# Editing a nanobody against a bacterial response regulator

A histidine, whose ring can both pack against other side chains and form hydrogen bonds, sits between an aspartate and a phenylalanine at the end of a helix in this target. The protein is a bacterial response regulator transcription factor, and the binder is a nanobody (VHH). Every structure and binding effect described here is predicted by computation rather than measured.

Target sequence: MKKYKVMIIDDDPVIRELLVINLQAKGYETLAMASGHEALEMFSQTVPDLILLDVMMPDIDGWEVLKIVRDHFEPDEVKILMLTAKNTERDKLIGKSILKADEYVTKPFDLPELFRLIEDLLGEQ

Starting nanobody: DVQLQASGGGSVQAGGSLRLSCVASQNNVIFVIMGWYRQVPGSQRERVALIANQRTIYAGSVEGRFTISRDNAKNSIYLQMNNLKPEDSAVYYCRAFRRQTYWGQGTQVTVSS

In silico complex, binder last:
């Protein structure tokens, strides 16, 4: 069976640990990155099937990571789910329609809902 | 500063083959994402092939006919183009990424029917 690769990009170690534990329990291969540049450098070693991408990070923000990934990969090649703070109405529109993010989840997030979205994005049932 | 040198273009009849090469000026920069793009006058550049680690991705119009490969020791990538068609005629550009994007100058491919 194919084991999907999920990259987590979030500078909050609590969020990273929470997502890694739960994703691994669901059978996903996981890579957790604390910064945007670290995550982009990791593409030399693996290309993820899905990126869980935080917006607020110290080196480059999640919108810039999204732009770089979309400059090279289409949504059917790499899925991107943005993890955002609650002020998102305009950001969601821009992210989906202009920057081609696949989904958005507002922090704090509901783990069952997050995983249902992940399964839908990866085409699992 | 890093310079990309693309070569290998030329004229060929339909059904023929060409191999494009792209070599970086410095071996000490390990690129994360590399690829080939092409452009016909009046159109936007389109992605033809991409390589990142072991993953390769092709445009649908060239899949099965074109093969991208890389040689990390020479810091280079190649595009083997088989069964060429007139619609493959374009200027081919190599592209490389690590923290910023680098473009080669392009090499002309002309396929006559």
């Amino acid at each position: 069976m194919k084991k999907y690769k999920v990259m987590i990009i979030d500078d909050d170690p609590v969020i990273r640990e929470l997502l890694v534990i739960n994703l691994q329990a669901k059978g996903y291969e996981t890579l957790a990155m604390a910064s945007g540049h670290e995550a982009l450098e990791m593409f030399s070693q693996t290309v993820p099937d899905l990126i869980l991408l935080d917006v607020m990070m110290p080196d480059i923000d999640g919108w810039e990571v999204l732009k770089i990934v979309r400059d090279h990969f289409e949504p059917d090649e790499v899925k991107i789910l943005m993890l955002t703070a609650k002020n998102t109405e305009r950001d969601k529109l821009i992210g989906k329609s202009i920057l081609k993010a696949d989904e958005y989840v507002t922090k704090p997030f509901d783990l069952p809902e997050l995983f249902r979205l992940i399964e839908d994005l990866l085409g699992e049932q | 500063d890093v310079q990309l040198q693309a070569s290998g273009g030329g004229s060929v009849q339909a059904g023929g083959s060409l191999r494009l090469s792209c070599v970086a000026s410095q071996n000490n920069v390990i690129f994360v994402i590399m690829g080939w793009y092409r452009q016909v006058p009046g159109s936007q550049r389109e992605r033809v092939a991409l390589i990142a680690n072991q993953r390769t991705i092709y445009a649908g119009s060239v899949e099965g006919r074109f093969t991208i490969s890389r040689d990390n020791a020479k810091n280079s990538i190649y595009l083997q183009m088989n069964n060429l068609k007139p619609e493959d005629s374009a200027v081919y550009y190599c592209r490389a990424f690590r923290r910023q994007t680098y473009w080669g100058q392009g090499t002309q491919v002309t396929v006559s029917s």

Residues are numbered sequentially along each chain, not by an antibody scheme. Each variant is made from the best nanobody so far, the incumbent, and compared with it. The starting design has no reliably predicted position on the target.

## N53L and R98D

What happens when CDR2 gains a leucine and CDR3 an aspartate?

N53L with R98D is computed to be unfavorable. One edit trades an amide for a hydrophobic group and the other reverses a charge. Neither this variant nor the start docks convincingly, so contacts cannot explain the difference.

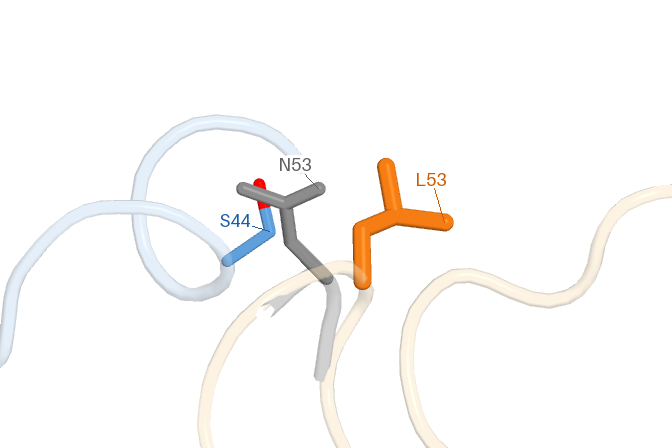
N53L is shown near target S44, with the old binder laid onto the new pose, the old side chain gray, the new one orange and the target residue blue. Dashes in these pictures mark polar contacts in a single prediction; the description keeps to bonds found in a majority of the models.

## L50Y and F97L

How does the binder fare with an aromatic ring added to CDR2 and one removed from CDR3?

Together, L50Y and F97L are computed to be unfavorable. The binder's placement stays uncertain, and neither edit can be singled out.

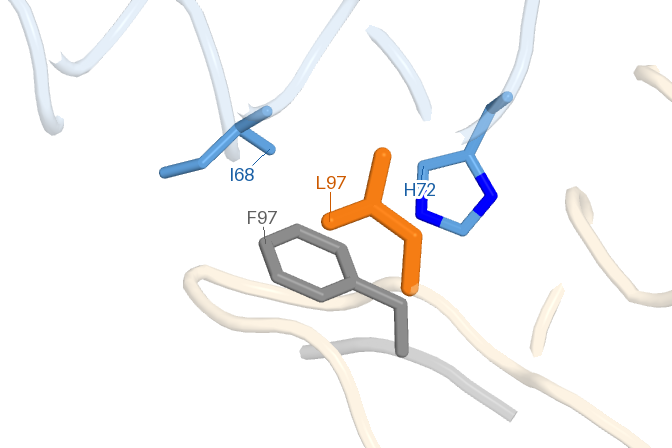
F97L is shown with target I68 and H72.

## A52I and R55Y

What do an isoleucine and a tyrosine do in CDR2?

The pairing of A52I and R55Y is computed to be unfavorable. The loop gains hydrophobic surface and loses a positive charge, but there is no dependable interface to interpret.

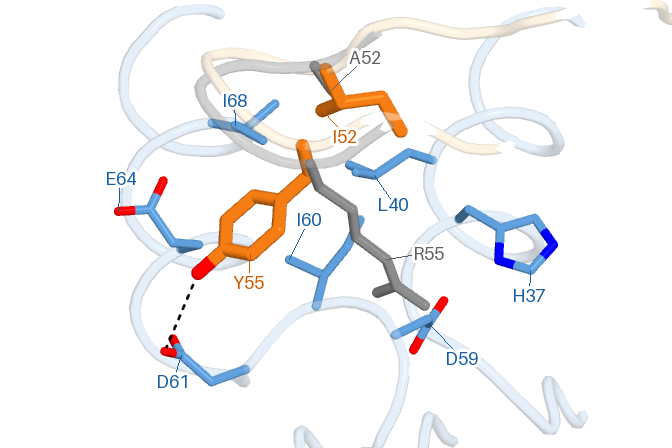
R55Y and A52I are shown with target H37, L40, D59, I60, D61, E64 and I68, the old binder laid onto the new pose.

## R95S

What follows from shortening a CDR3 arginine to serine?

R95S is computed to be unfavorable. A small hydroxyl group replaces a long, positive side chain, though without a settled pose the cost cannot be traced to a contact. The start remains the incumbent.

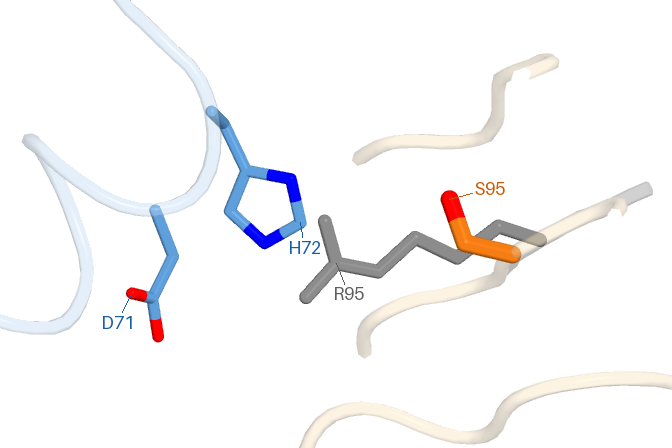
R95S is shown with target D71 and H72.

## I30G and T101D

How does a glycine in CDR1 combine with an aspartate in CDR3?

I30G with T101D is computed to be strongly favorable, and both edits carry forward. The binder now takes a defined position, in which its D101 hydrogen-bonds to target H72 despite lying near the like charge of target D71. Binder G30 makes no consistent contact with the target.

The new hydrogen bond may help seat CDR3, while glycine may remove obstructing bulk or let CDR1 bend. This variant cannot separate those possibilities.

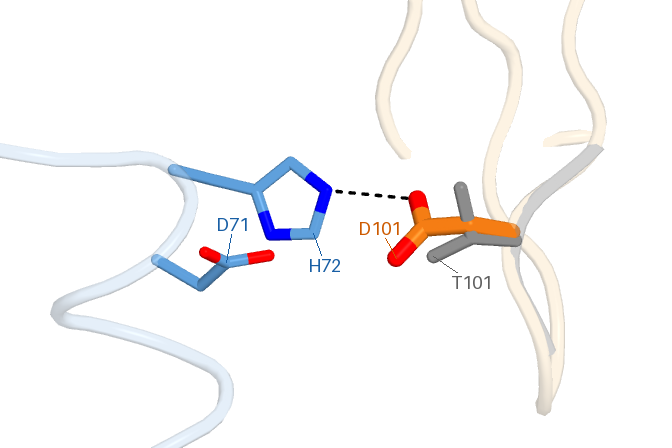
T101D is shown with target D71 and H72.

## I57N and D101E

What if a CDR2 isoleucine turns polar while the CDR3 aspartate grows longer?

I57N with D101E is computed to be strongly unfavorable. In the incumbent, I57 rests against target F73 and E77, and D101 hydrogen-bonds to target H72. The variant no longer docks reliably. Asparagine is probably a poorer partner for a phenylalanine ring, and glutamate's extra carbon may misplace the acid, but either edit could be responsible.

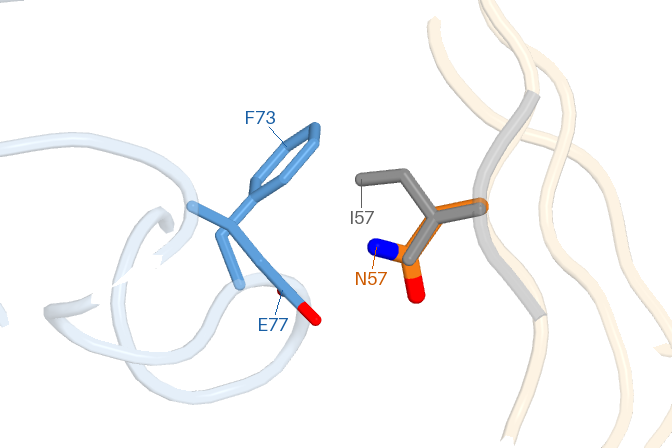
I57N is shown with target F73 and E77, the variant laid onto the earlier design's pose.

## R95E and D101L

What comes of reversing one CDR3 charge and removing another?

This combination, R95E with D101L, is computed to be highly unfavorable. Binder R95 forms a salt bridge with target D71, hydrogen-bonds to its backbone and lies against target H72. E95 offers only a hydrogen bond to that histidine. L101 merely grazes the histidine, and its side chain cannot make the hydrogen bond that D101 does. Both losses plausibly matter, and an acid at position 95 may also be repelled by target D71.

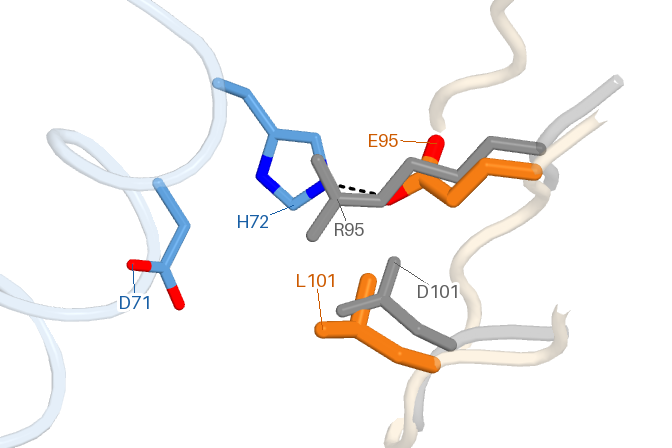
R95E and D101L are shown with target D71 and H72.

## L50I and R95F

How do a leucine isomer in CDR2 and a phenylalanine in CDR3 compare with the incumbent?

L50I plus R95F is computed to be unfavorable by a wide margin. The incumbent's L50 packs against target H72 and F73, and its R95 engages target D71 and H72, whereas the variant finds no clear placement. Phenylalanine cannot supply arginine's polar bonds, and isoleucine's branching near the backbone may fit the rings less well. Their shares of the loss are unknown.

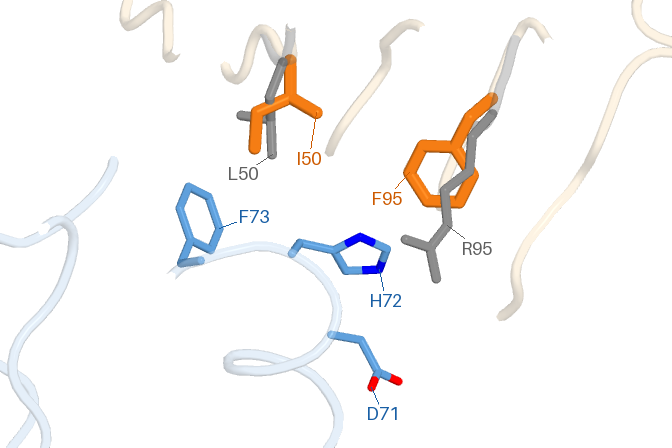
L50I and R95F are shown with target D71, H72 and F73.

## D101G

What happens when binder position 101 has no side chain?

On its own, D101G is computed to be strongly unfavorable. The group that hydrogen-bonds to target H72 disappears, and so does the defined pose. Any relief from repulsion by target D71 appears to be outweighed by the missing bond, the added flexibility of CDR3, or both.

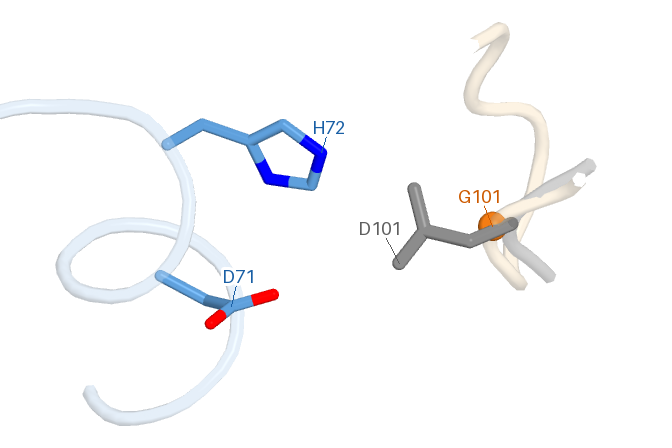
D101G is shown with target D71 and H72, the variant laid onto the earlier design's pose.

## F97Y and R98K

What is the effect of two neighboring, conservative edits in CDR3?

F97Y with R98K is computed to be favorable, making this variant the incumbent. Y97 lies against target I68 and H72 just as F97 does, and K98 keeps arginine's packing and salt bridge with target E41. An aromatic ring still meets the helix and a positive charge still meets the acid. The unchanged contacts do not explain the gain or show which edit provides it.

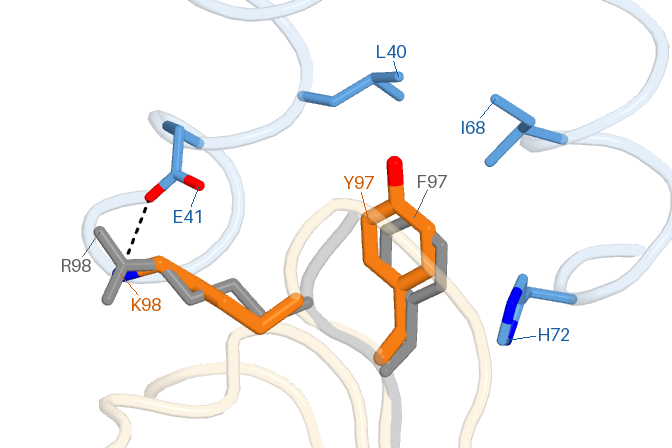
F97Y and R98K are shown with target L40, E41, I68 and H72.

## N53A

How does trimming a CDR2 asparagine to alanine change the prediction?

N53A is computed to be favorable and is carried forward. N53 touches target S44 and Q45 and hydrogen-bonds to the Q45 backbone. A53 gives up that bond and sits against target Q45 and T46, while binder R55 gains contact with target E77. The smaller side chain may let the loop settle more snugly, which could be worth more than a hydrogen bond that water can replace.

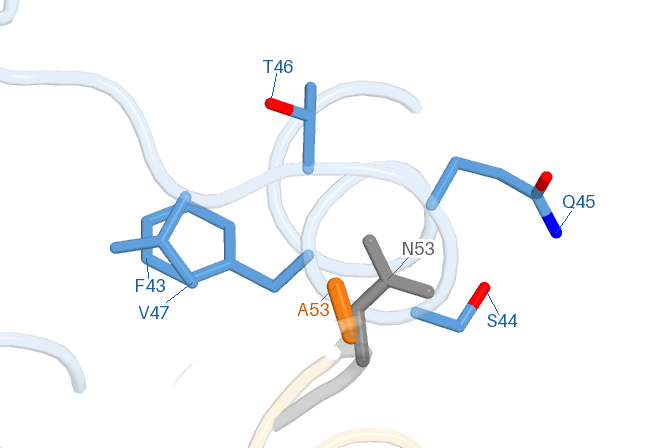
N53A is shown with target F43, S44, Q45, T46 and V47.

## I33M and D101N

What results from a methionine in CDR1 and an amide in place of the CDR3 acid?

I33M with D101N is computed to be unfavorable. Like I33, M33 meets target F43, H72 and F73, and N101 keeps the hydrogen bond to target H72. The contacts offer no explanation, although flexible methionine might fit among the rings less well than isoleucine.

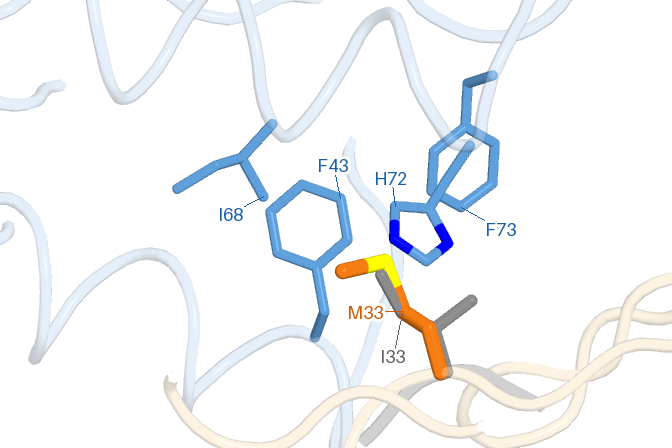
I33M is shown with target F43, I68, H72 and F73.

## I33L

What does moving the branch point of binder residue 33 do?

I33L is computed to be unfavorable. Leucine still reaches target F43, H72 and F73, but binder L50 loses its contact with target H72, and binder R55 its contact with target E77. Since the two isomers are similarly hydrophobic, shape is the likely cause: isoleucine may seat the binder so that CDR2 also fits.

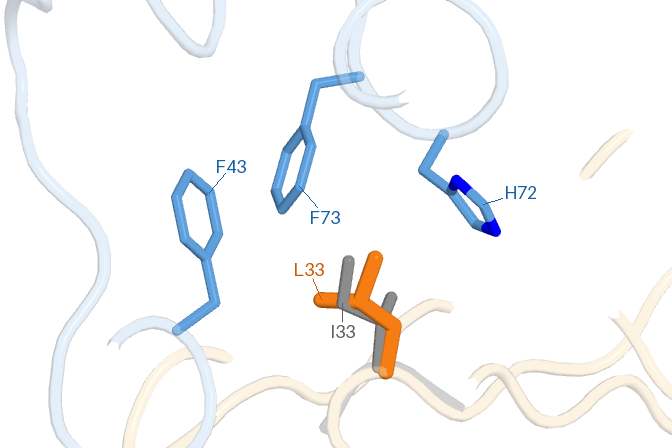
I33L is shown with target F43, H72 and F73.

## A53N and K98R

What if binder positions 53 and 98 return to their starting residues?

The double reversion, A53N with K98R, is computed to be unfavorable. N53 trades alanine's packing against target Q45 and T46 for its earlier S44 and Q45 contacts, backbone hydrogen bond included. R98 engages target E41 as lysine does. Elsewhere, binder I33 parts from target F43, and binder R55 from target E77. The earlier N53A result points toward position 53, though a contribution from position 98 remains possible.

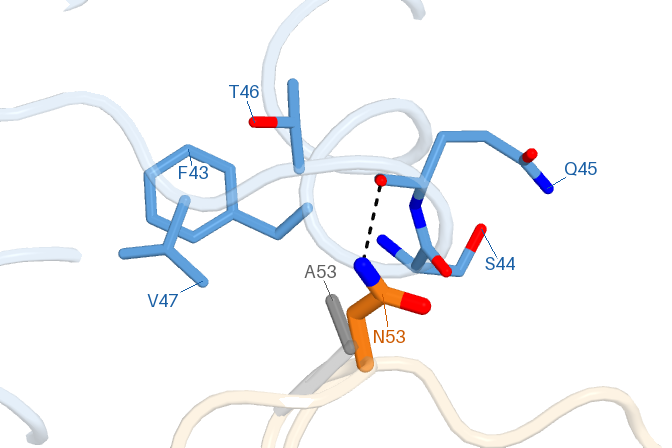
A53N is shown with target F43, S44, Q45, T46 and V47.

## D101N

How does asparagine at binder position 101 fare alone?

D101N is computed to be about neutral, and the incumbent stays. N101 retains the hydrogen bond to target H72 and adds one to target D71, with no clear benefit. Set beside D101G, this suggests that a hydrogen-bonding side chain of this size matters more than its charge. It also makes I33M the likelier cause of the loss when the two are paired.

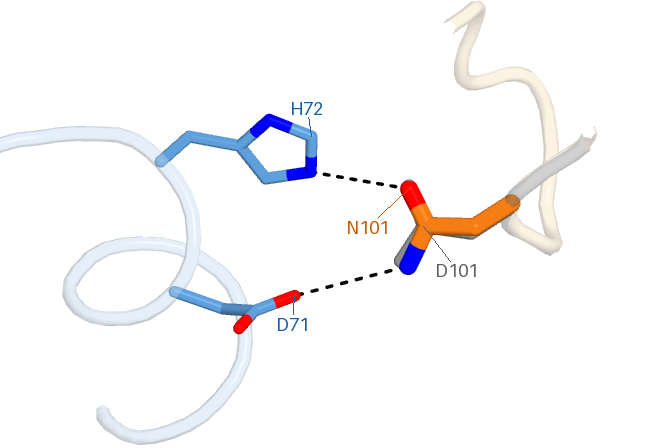
D101N is shown with target D71 and H72.

## R95H and Y97K

What happens when a ring and a positive charge change places in CDR3?

R95H with Y97K is computed to be strongly unfavorable. The incumbent's R95 hydrogen-bonds to the target's D71 backbone and to its H72, against which it also packs, while binder Y97 covers target I68 and H72. The variant cannot be placed with confidence. Histidine may lack arginine's reach, and lysine may suit the nonpolar target I68 poorly, but neither edit is tested alone.

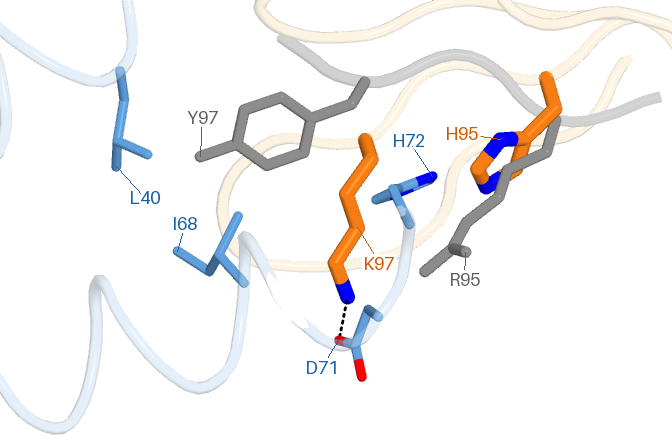
Y97K and R95H are shown with target L40, I68, D71 and H72.

## The resulting design

The best design carries I30G, N53A, F97Y, R98K and T101D. Relative to the start, this set is computed to be strongly favorable, and its interface is predicted with confidence.

Final nanobody: DVQLQASGGGSVQAGGSLRLSCVASQNNVGFVIMGWYRQVPGSQRERVALIAAQRTIYAGSVEGRFTISRDNAKNSIYLQMNNLKPEDSAVYYCRAYKRQDYWGQGTQVTVSS

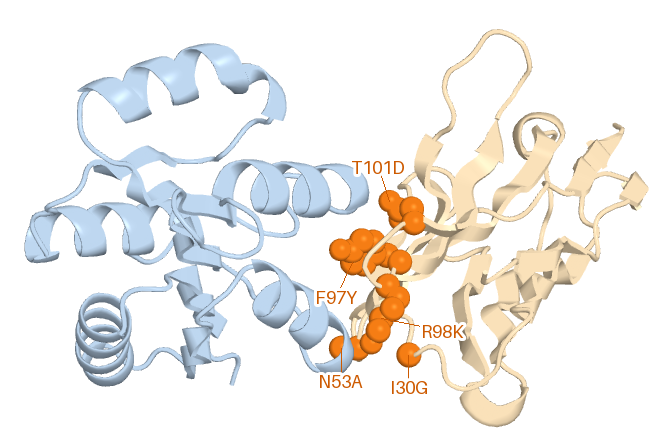
The whole final complex is shown with the target pale blue, the binder pale orange and the side chains that differ from the start as orange spheres.

## What this target wants from a binder

The predictions favor surrounding target H72 with both polar and nonpolar partners. On the polar side, they favor arginine at binder position 95, reaching the target's D71 backbone, and aspartate or asparagine at 101. Binder framework residue R47, never edited, bonds to the target's H72 backbone and pairs with its E77.

For packing, the favored binder has I33 among target F43, H72 and F73, with L50 and I57 also against F73 and an aromatic ring at 97 over target I68 and H72. Of these positions, only 33 is tested alone. Small residues appear at binder position 53, where alanine is preferred to asparagine, and at 30, where glycine's own contribution is unresolved. Positive side chains at binder positions 98 and 99 complement target E41, while binder V32 and R55 extend the interface toward target S44 and E77, respectively.

The predictions argue against removing the side chain at binder position 101, swapping I33 for leucine or methionine, or restoring asparagine at 53. Every variant that replaces R95 or L50 also fares worse, though mostly alongside other edits. Even a conservative substitution among the target's rings can weaken predicted binding, so shape deserves as much care as chemical class.